Nanobody mutations against a Parcubacteria response regulatory domain

A phenylalanine on a helix, ringed by nanobody side chains, marked the site on the target, a response regulatory domain-containing protein from the Parcubacteria group. The structures and the direction of every binding change came from computation, and none was checked by measurement.

Target sequence: MAEEIKKKIVIVEDDPFLNRVLLSKLKKFDFDIIQIKDGNKVMDIISKEMPDLILLDLMLPQKSGFEILADLKKDVKLKDIPVLILTNLGQDEEKKRGLSLGALEYLVKTDIKLEEIVEKINNYLKI

Starting nanobody: EVQLVESGGGLVQAGGFLRLSCELRGSTFGYNSSAWFRQAPGKEREFVAGMALDTAYSEFVKGRFTISRDNAKSTVYLQMSSLKPEDTAIYFCARRVLIKSGGTYYKPLYWGRGTQVTVSS

The two are predicted to dock like this:
Amino acid sequence: MAEEIKKKIVIVEDDPFLNRVLLSKLKKFDFDIIQIKDGNKVMDIISKEMPDLILLDLMLPQKSGFEILADLKKDVKLKDIPVLILTNLGQDEEKKRGLSLGALEYLVKTDIKLEEIVEKINNYLKI
Amino acid sequence: EVQLVESGGGLVQAGGFLRLSCELRGSTFGYNSSAWFRQAPGKEREFVAGMALDTAYSEFVKGRFTISRDNAKSTVYLQMSSLKPEDTAIYFCARRVLIKSGGTYYKPLYWGRGTQVTVSS
């Protein structure tokens, strides 16, 4: 029996309510999902897991998502991993900063539906 | 100050219906996520239903309970149907609310005091 290679998604998000919703919805697409709540653990886990895509919240305890994004894009092994920002921070200045640091998309939680997030993930992963 | 006020609990017979309400009072500044938890005597508090970009339910209540929102009233609901004695618990509302203070954003988590649901056989 042939087994398709599962796409691996890392979700960096400390809101347990949103994490449960994201896991429930994304589970239907047979993704290998890793959730990280602690911004200080992101670089180590990403380096080990080498995911196909990262969903990144900017508002995390202790270490901002902007700092994490910058660190990812400085790293020669990790910089090509697509990063989609999913965050509450919706002002133009924050959006420009995220995109200039190398995020592929900047998704504001109040402006987007979960179905649209799934569509973007599928498009970037060519599924 | 931000406060969560639950209501709608009570005594109901098995097979019955209840609607729990969780009203957010005080200033808020945007998007929030909400959930209902329950705690039966001698047990740990457990997730029942959540609402953020979409909804999620525990397997114990899937198909019987519905979480919903009325933004005009700043209220989140838990519609409970086909109630069973094992649903007996104190039900707690939890909401994570985006607040801006002094130019800084943060996402505090608030808990209600809980409302008792008792389902008799």
């Amino acid at each position: 029996m042939a087994e398709e290679i599962k796409k691996k998604i890392v979700i960096v998000e400390d809101d347990p309510f949103l994490n449960r919703v994201l896991l429930s919805k994304l589970k239907k697409f047979d993704f290998d999902i890793i959730q990280i709540k602690d911004g200080n653990k992101v670089m180590d886990i990403i380096s080990k897991e080498m995911p196909d895509l990262i969903l990144l919240d900017l508002m995390l305890p202790q270490k901002s998502g902007f700092e994490i994004l910058a660190d990812l894009k400085k790293d020669v092994k990790l910089k090509d991993i697509p990063v989609l920002i999913l965050t509450n921070l919706g002002q133009d200045e924050e959006k420009k900063r995220g995109l200039s640091l190398g995020a592929l998309e900047y998704l504001v939680k109040t402006d987007i539906k979960l179905e649209e997030i799934v569509e973007k993930i599928n498009n970037y992963l060519k599924i | 100050e931000v406060q969560l006020v639950e209501s709608g609990g009570g005594l109901v017979q098995a097979g019955g219906f209840l609607r729990l309400s969780c009203e957010l009072r005080g200033s808020t500044f945007g998007y929030n996520s909400s959930a209902w938890f329950r705690q039966a005597p001698g047990k740990e508090r457990e997730f029942v239903a959540g609402m953020a970009l979409d909804t999620a339910y525990s397997e114990f209540v899937k198909g019987r309970f519905t979480i919903s929102r009325d933004n005009a009233k700043s209220t989140v609901y838990l519609q409970m149907s086909s109630l069973k004695p094992e649903d007996t618990a104190i039900y707690f509302c939890a909401r994570r609310v985006l607040i801006k203070s002094g130019g800084t954003y943060y996402k505090p988590l608030y808990w209600g005091r809980g409302t008792q649901v008792t389902v008799s056989s």

Numbering ran sequentially along each chain, without an antibody scheme. Each step mutated the current lead, meaning the best nanobody so far.

The first step put threonine in place of Tyr31 in CDR1 and, in CDR3, glutamate in place of Arg96 and tyrosine in place of Lys107. Tyr31 had rested on target Lys109 and Thr110. Arg96 had formed a salt bridge with target Asp14, and Lys107 with target Glu13, Asp14 and Asp57. Relative to the start, predicted binding deteriorated sharply, and the mutations were dropped. No reliable pose emerged. Losing two positive charges beside an acidic patch was a plausible cause.

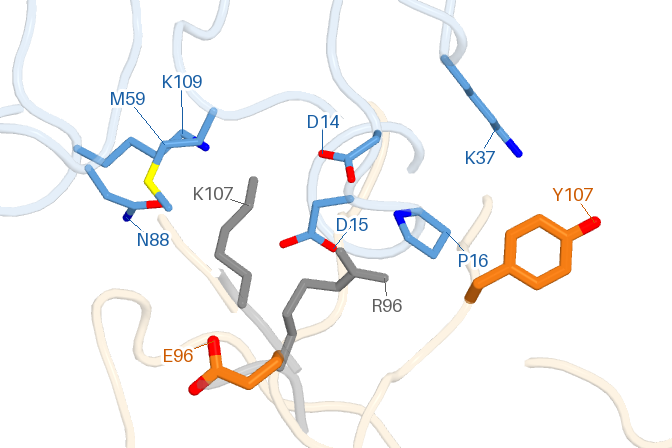
Tyrosine in place of Lys107 and glutamate in place of Arg96, overlaid on the earlier pose near target Asp14 and Asp15, with old side chains gray, new ones orange and target residues blue. Here and below, any dashes link polar atoms that lie close in one sampled model; some don't hold up in repeat predictions, and the text doesn't count them.

The next step changed CDR1, with aspartate in place of Tyr31, threonine in place of Ser34 and tyrosine in place of Ala35. Tyr31 had lain against target Lys109 and Thr110, while Ser34 had grazed target Phe17 and Ala35 had pressed against it. The variant showed much poorer predicted binding and was discarded. It could not be placed with confidence. Tyrosine may have crowded target Phe17, though no mutation was isolated.

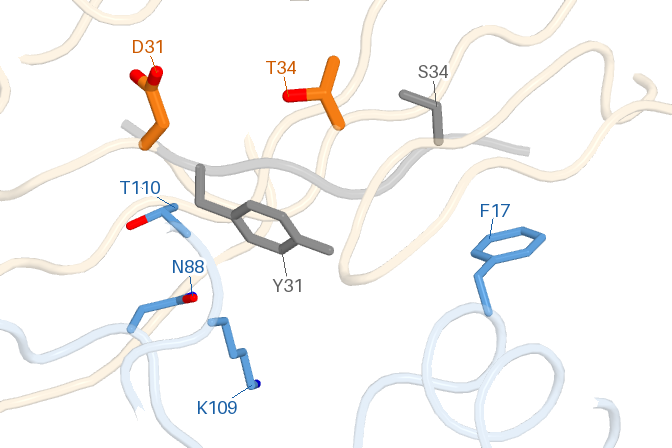
Aspartate in place of Tyr31 and threonine in place of Ser34, with target Phe17, Lys109 and Thr110.

Leucine in place of Arg96 followed alone, removing a side chain that had paired with target Asp14 and leaned on Asp15. This variant was predicted to be a far worse binder than the current lead, which stayed. Its pose was uncertain, suggesting that this version of the nanobody relied on the arginine.

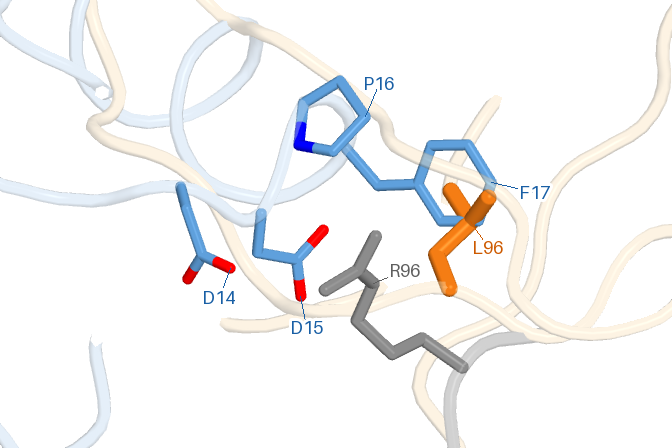
Leucine in place of Arg96, overlaid on the earlier pose, with target Asp14, Asp15 and Phe17.

Another step combined tryptophan in place of Asp54 and methionine in place of Tyr57, both in CDR2, with histidine in place of Tyr105 in CDR3. Asp54 had touched target Leu114, Tyr57 had lacked a steady partner, and Tyr105 had covered target Met59 and Leu89. The computed verdict was strongly destabilizing for binding, and the set was rejected. No dependable pose remained. The bulky tryptophan perhaps failed to fit, but the other mutations could not be excluded.

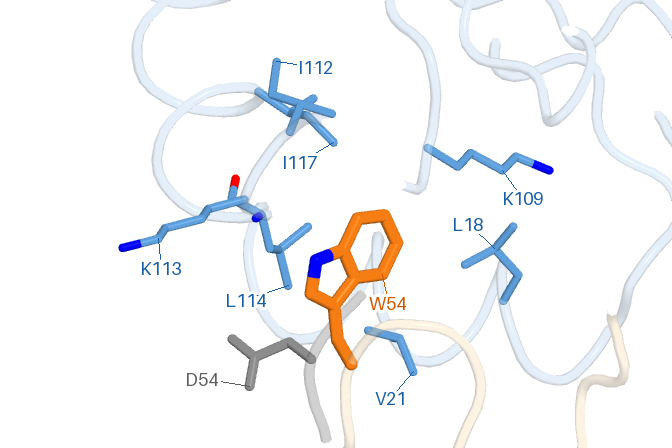
Tryptophan in place of Asp54, with target Leu18, Val21 and Leu114.

Next came glycine in place of Asp54, the CDR2 residue beside target Leu114. Predicted binding improved, and this variant became the current lead. Gly54 only brushed target Val21 and Leu114. The gain may have come from removing a charge from a hydrophobic surface, or from letting the loop bend more freely.

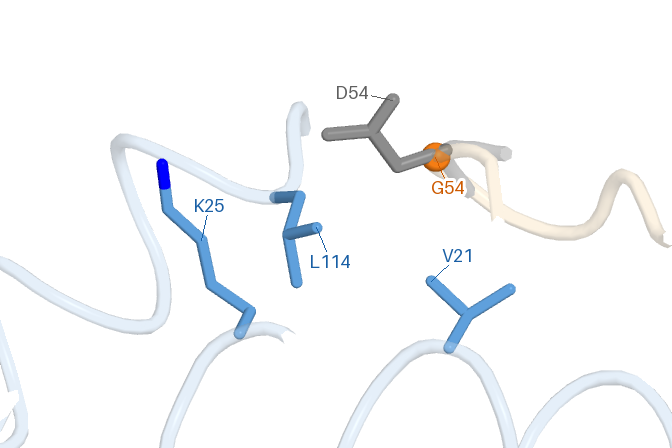
Glycine in place of Asp54, with target Val21, Lys25 and Leu114.

Leucine in place of Tyr105 then replaced the CDR3 ring lying on target Met59 and Leu89. The variant showed better predicted binding and was carried forward. Leu105 made only glancing contact with the same pair, so the contacts did not explain the gain.

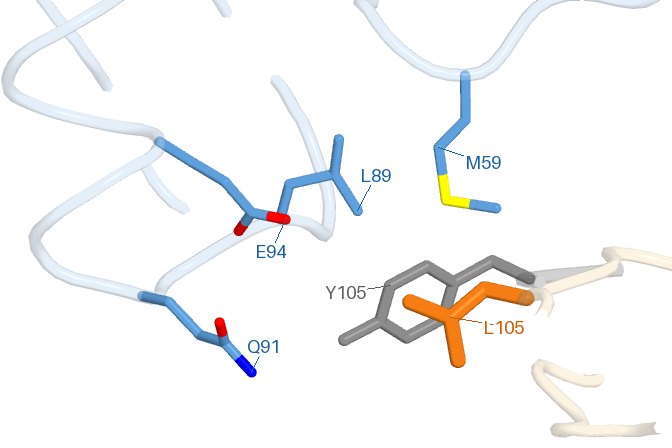
Leucine in place of Tyr105, with target Met59 and Leu89.

The following step paired phenylalanine in place of Tyr31 with valine in place of Ala56 in CDR2. In the current lead, Tyr31 had no lasting contact, while Ala56 sat against target Arg20 and Val21. The variant was modelled as a better binder and took over as the lead. Phe31 rested on target Lys109 and made a backbone hydrogen bond to target Asn88, while Val56 kept the alanine's partners and also reached target Ser24. Either the new CDR1 contacts or fuller packing on the helix could have helped.

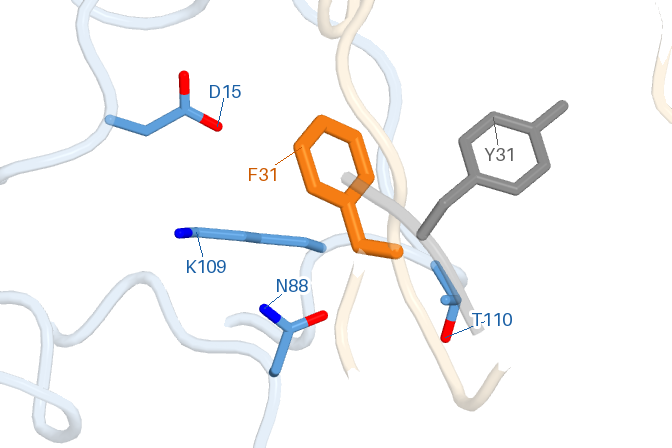
Phenylalanine in place of Tyr31, with the old binder overlaid on the new pose, near target Asn88, Lys109 and Thr110.

CDR2 next received tyrosine in place of Leu53 and glutamine in place of Thr55. Leu53 had nestled against target Leu18, and Thr55 had skimmed target Val21. The pair was computed to be strongly destabilizing for binding and was not kept. No trustworthy pose was found. The larger, more polar tyrosine may have been a poor fit against target Leu18, although it was not tested alone.

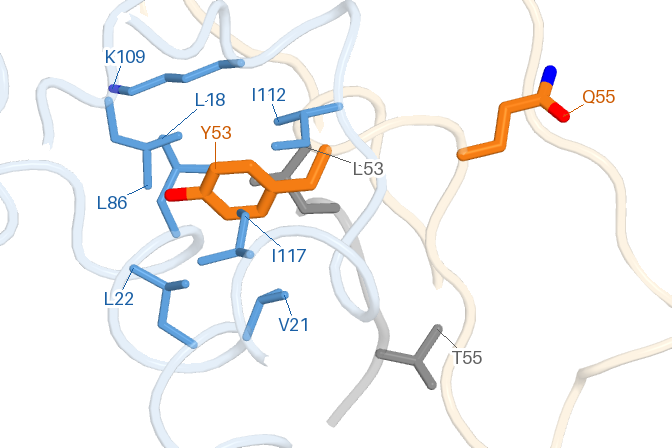
Tyrosine in place of Leu53 and glutamine in place of Thr55, with target Leu18, Val21 and Leu86.

Valine in place of Tyr106 altered a CDR3 residue that had scarcely reached target Met59. Predicted binding persisted about unchanged, and the current lead stayed. Valine touched the methionine just as lightly, suggesting that the ring contributed little.

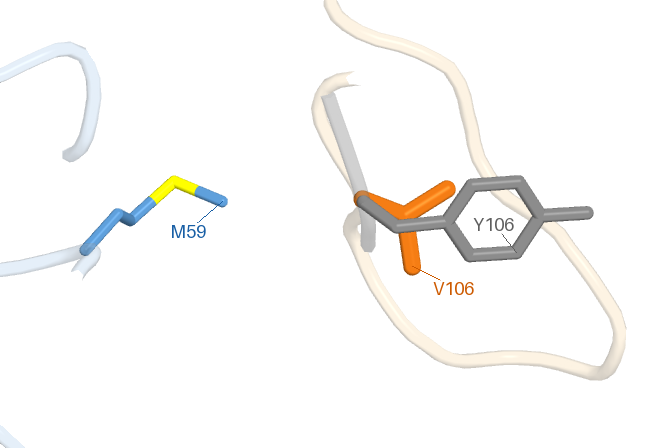
Valine in place of Tyr106, with target Met59.

Leucine in place of Arg96 was then tried on the updated lead, where the arginine contacted target Asp15 and held Asp14 by both a salt bridge and a hydrogen bond to its backbone. The variant showed much poorer predicted binding and was set aside. It again lacked a credible pose, probably because nothing made up for those polar contacts.

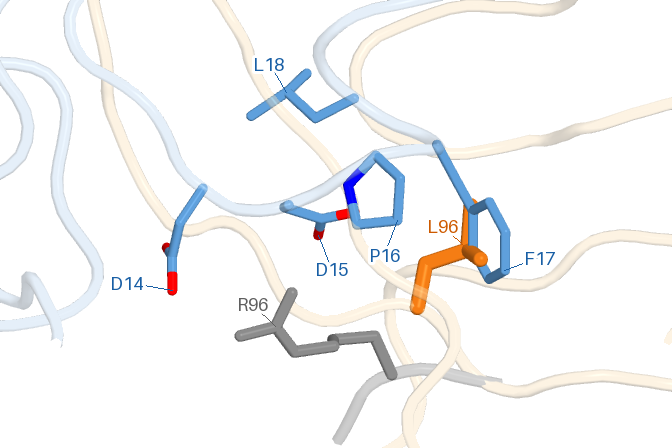
Leucine in place of Arg96, overlaid on the earlier pose, with target Asp14, Asp15, Phe17 and Leu18.

A further step put alanine in place of Gly54, aspartate in place of Thr55 and phenylalanine in place of the nanobody's Leu109. Both CDR2 residues had grazed target Val21, with Gly54 also near target Leu114, while Leu109 in CDR3 had flanked target Phe17. The variant was predicted to be a far worse binder than the current lead and was dropped. Its placement was unresolved. Crowding at target Phe17, a stiffer loop and the added charge were all possible causes.

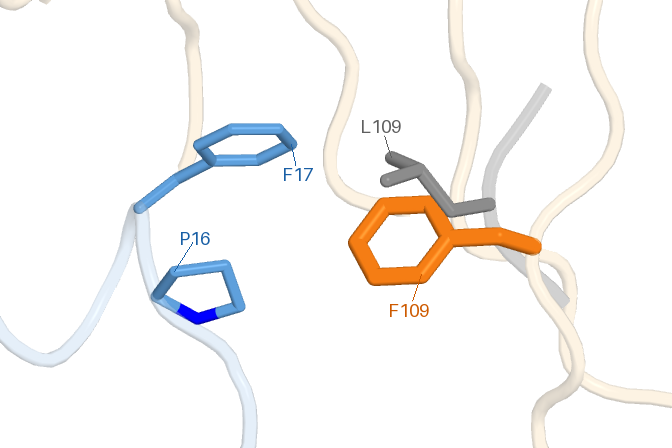
Phenylalanine in place of Leu109, with target Pro16 and Phe17.

Threonine in place of Leu98 changed a CDR3 side chain that had lain against target Met59 and Asn88. The computed verdict was roughly neutral for binding, leaving the lead as it was. Thr98 hydrogen-bonded to target Asn88, apparently an even trade for the lost packing.

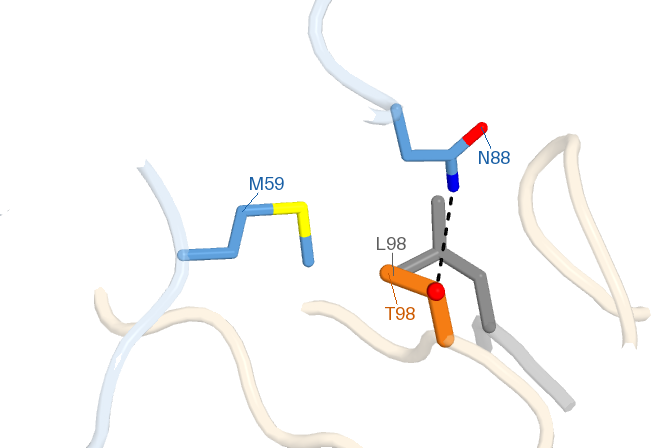
Threonine in place of Leu98, with target Met59 and Asn88.

The next step combined leucine in place of Arg96, threonine in place of Leu98 and glutamate in place of Pro108, all in CDR3. Arg96 had engaged target Asp14 and Asp15, Leu98 had touched target Met59 and Asn88, and Pro108 had lacked a steady partner. Relative to the current lead, predicted binding improved, and all three were kept. Leu96 settled against target Asp15 and Phe17, and Thr98 hydrogen-bonded to target Asn88. That asparagine also gained a hydrogen bond with the backbone of nanobody Phe29 and packing from nanobody Phe31. Glu108 made no lasting contact. Since Leu96 alone had fared badly and Thr98 alone had been neutral, replacing the proline may have let the loop accommodate them, but no variant tested that mutation separately.

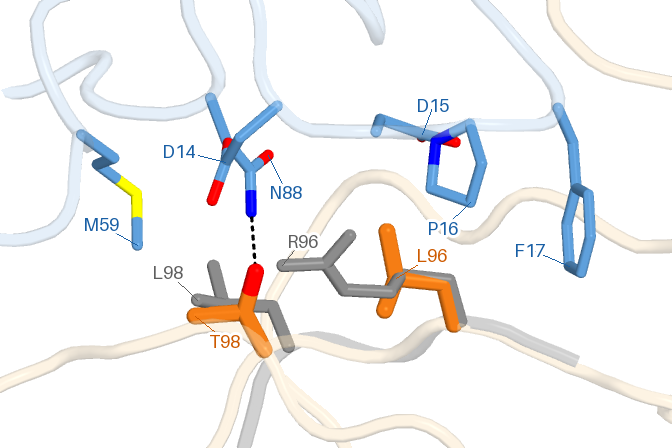
Leucine in place of Arg96 and threonine in place of Leu98, with target Asp15, Phe17 and Asn88.

Tyrosine in place of Phe29 in CDR1 came with arginine in place of Ser101 in CDR3. The Phe29 backbone had bonded to target Asn88, and Ser101 had no regular partner. The variant showed essentially unchanged predicted binding and was not adopted. Tyr29 kept the backbone bond and Arg101 found no steady contact, which probably explained the tie.

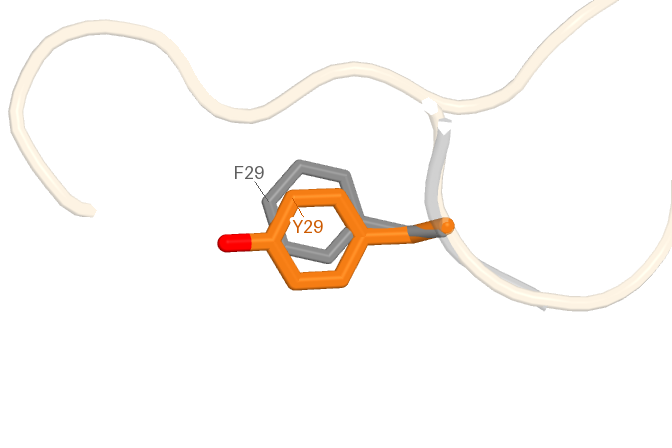
Tyrosine in place of Phe29, with no target residue close enough to draw.

Tyrosine in place of Leu105 restored the original residue where leucine had brushed target Met59 and Leu89. The variant was modelled as about as good a binder as the current lead, which was retained. Tyr105 rested on target Met59, and packing against target Asn88 shifted from nanobody Phe31 to Phe29. Leucine's earlier advantage thus seemed to depend on the surrounding sequence.

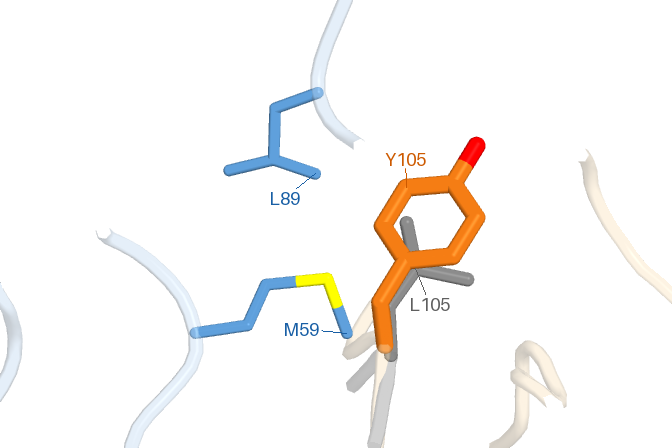
Tyrosine in place of Leu105, with target Met59 and Leu89.

The best design overall carried Phe31, Gly54, Val56, Leu96, Thr98, Leu105 and Glu108. It was predicted to bind far better than the start, with a confidently modelled interface.

Final nanobody: EVQLVESGGGLVQAGGFLRLSCELRGSTFGFNSSAWFRQAPGKEREFVAGMALGTVYSEFVKGRFTISRDNAKSTVYLQMSSLKPEDTAIYFCARLVTIKSGGTLYKELYWGRGTQVTVSS

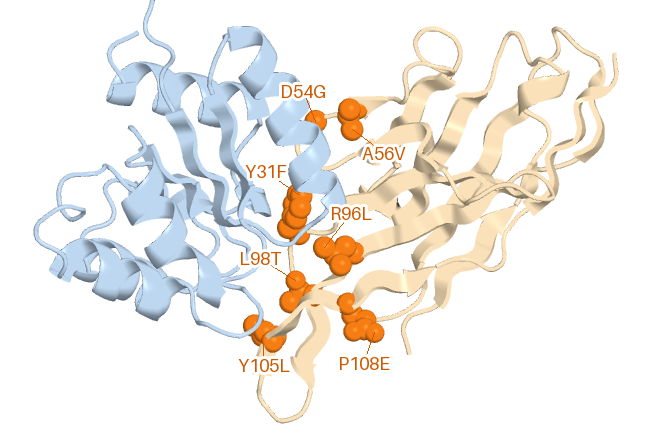
The whole final complex, with the target pale blue, the binder pale orange and side chains that differ from the start as orange spheres.

The predictions favored a hydrophobic pocket around target Phe17, built from nanobody Ala35, Phe37, Ala94, Leu96 and Leu109, with Ser33 hydrogen-bonding to target Asp15. Every lead kept the positive Lys107 against target Glu13, Asp14 and Asp57. Along the target helix bearing Leu18, Arg20 and Val21, the favored nanobody residues were nonpolar: Phe47, Ala52, Leu53 and Val56, with glycine at position 54. Target Asn88 was met by hydrogen bonds from Thr98 and the CDR1 backbone. Nanobody positions 29, 101 and 106 tolerated the alternatives tried.

The predictions argued against putting leucine in place of Arg96 without the accompanying CDR3 mutations. Less certainly, because these changes came in groups, they also disfavored removing Lys107, adding acidic residues at nanobody positions 31 or 55, and placing large aromatic rings at 35, 53, 54 or 109.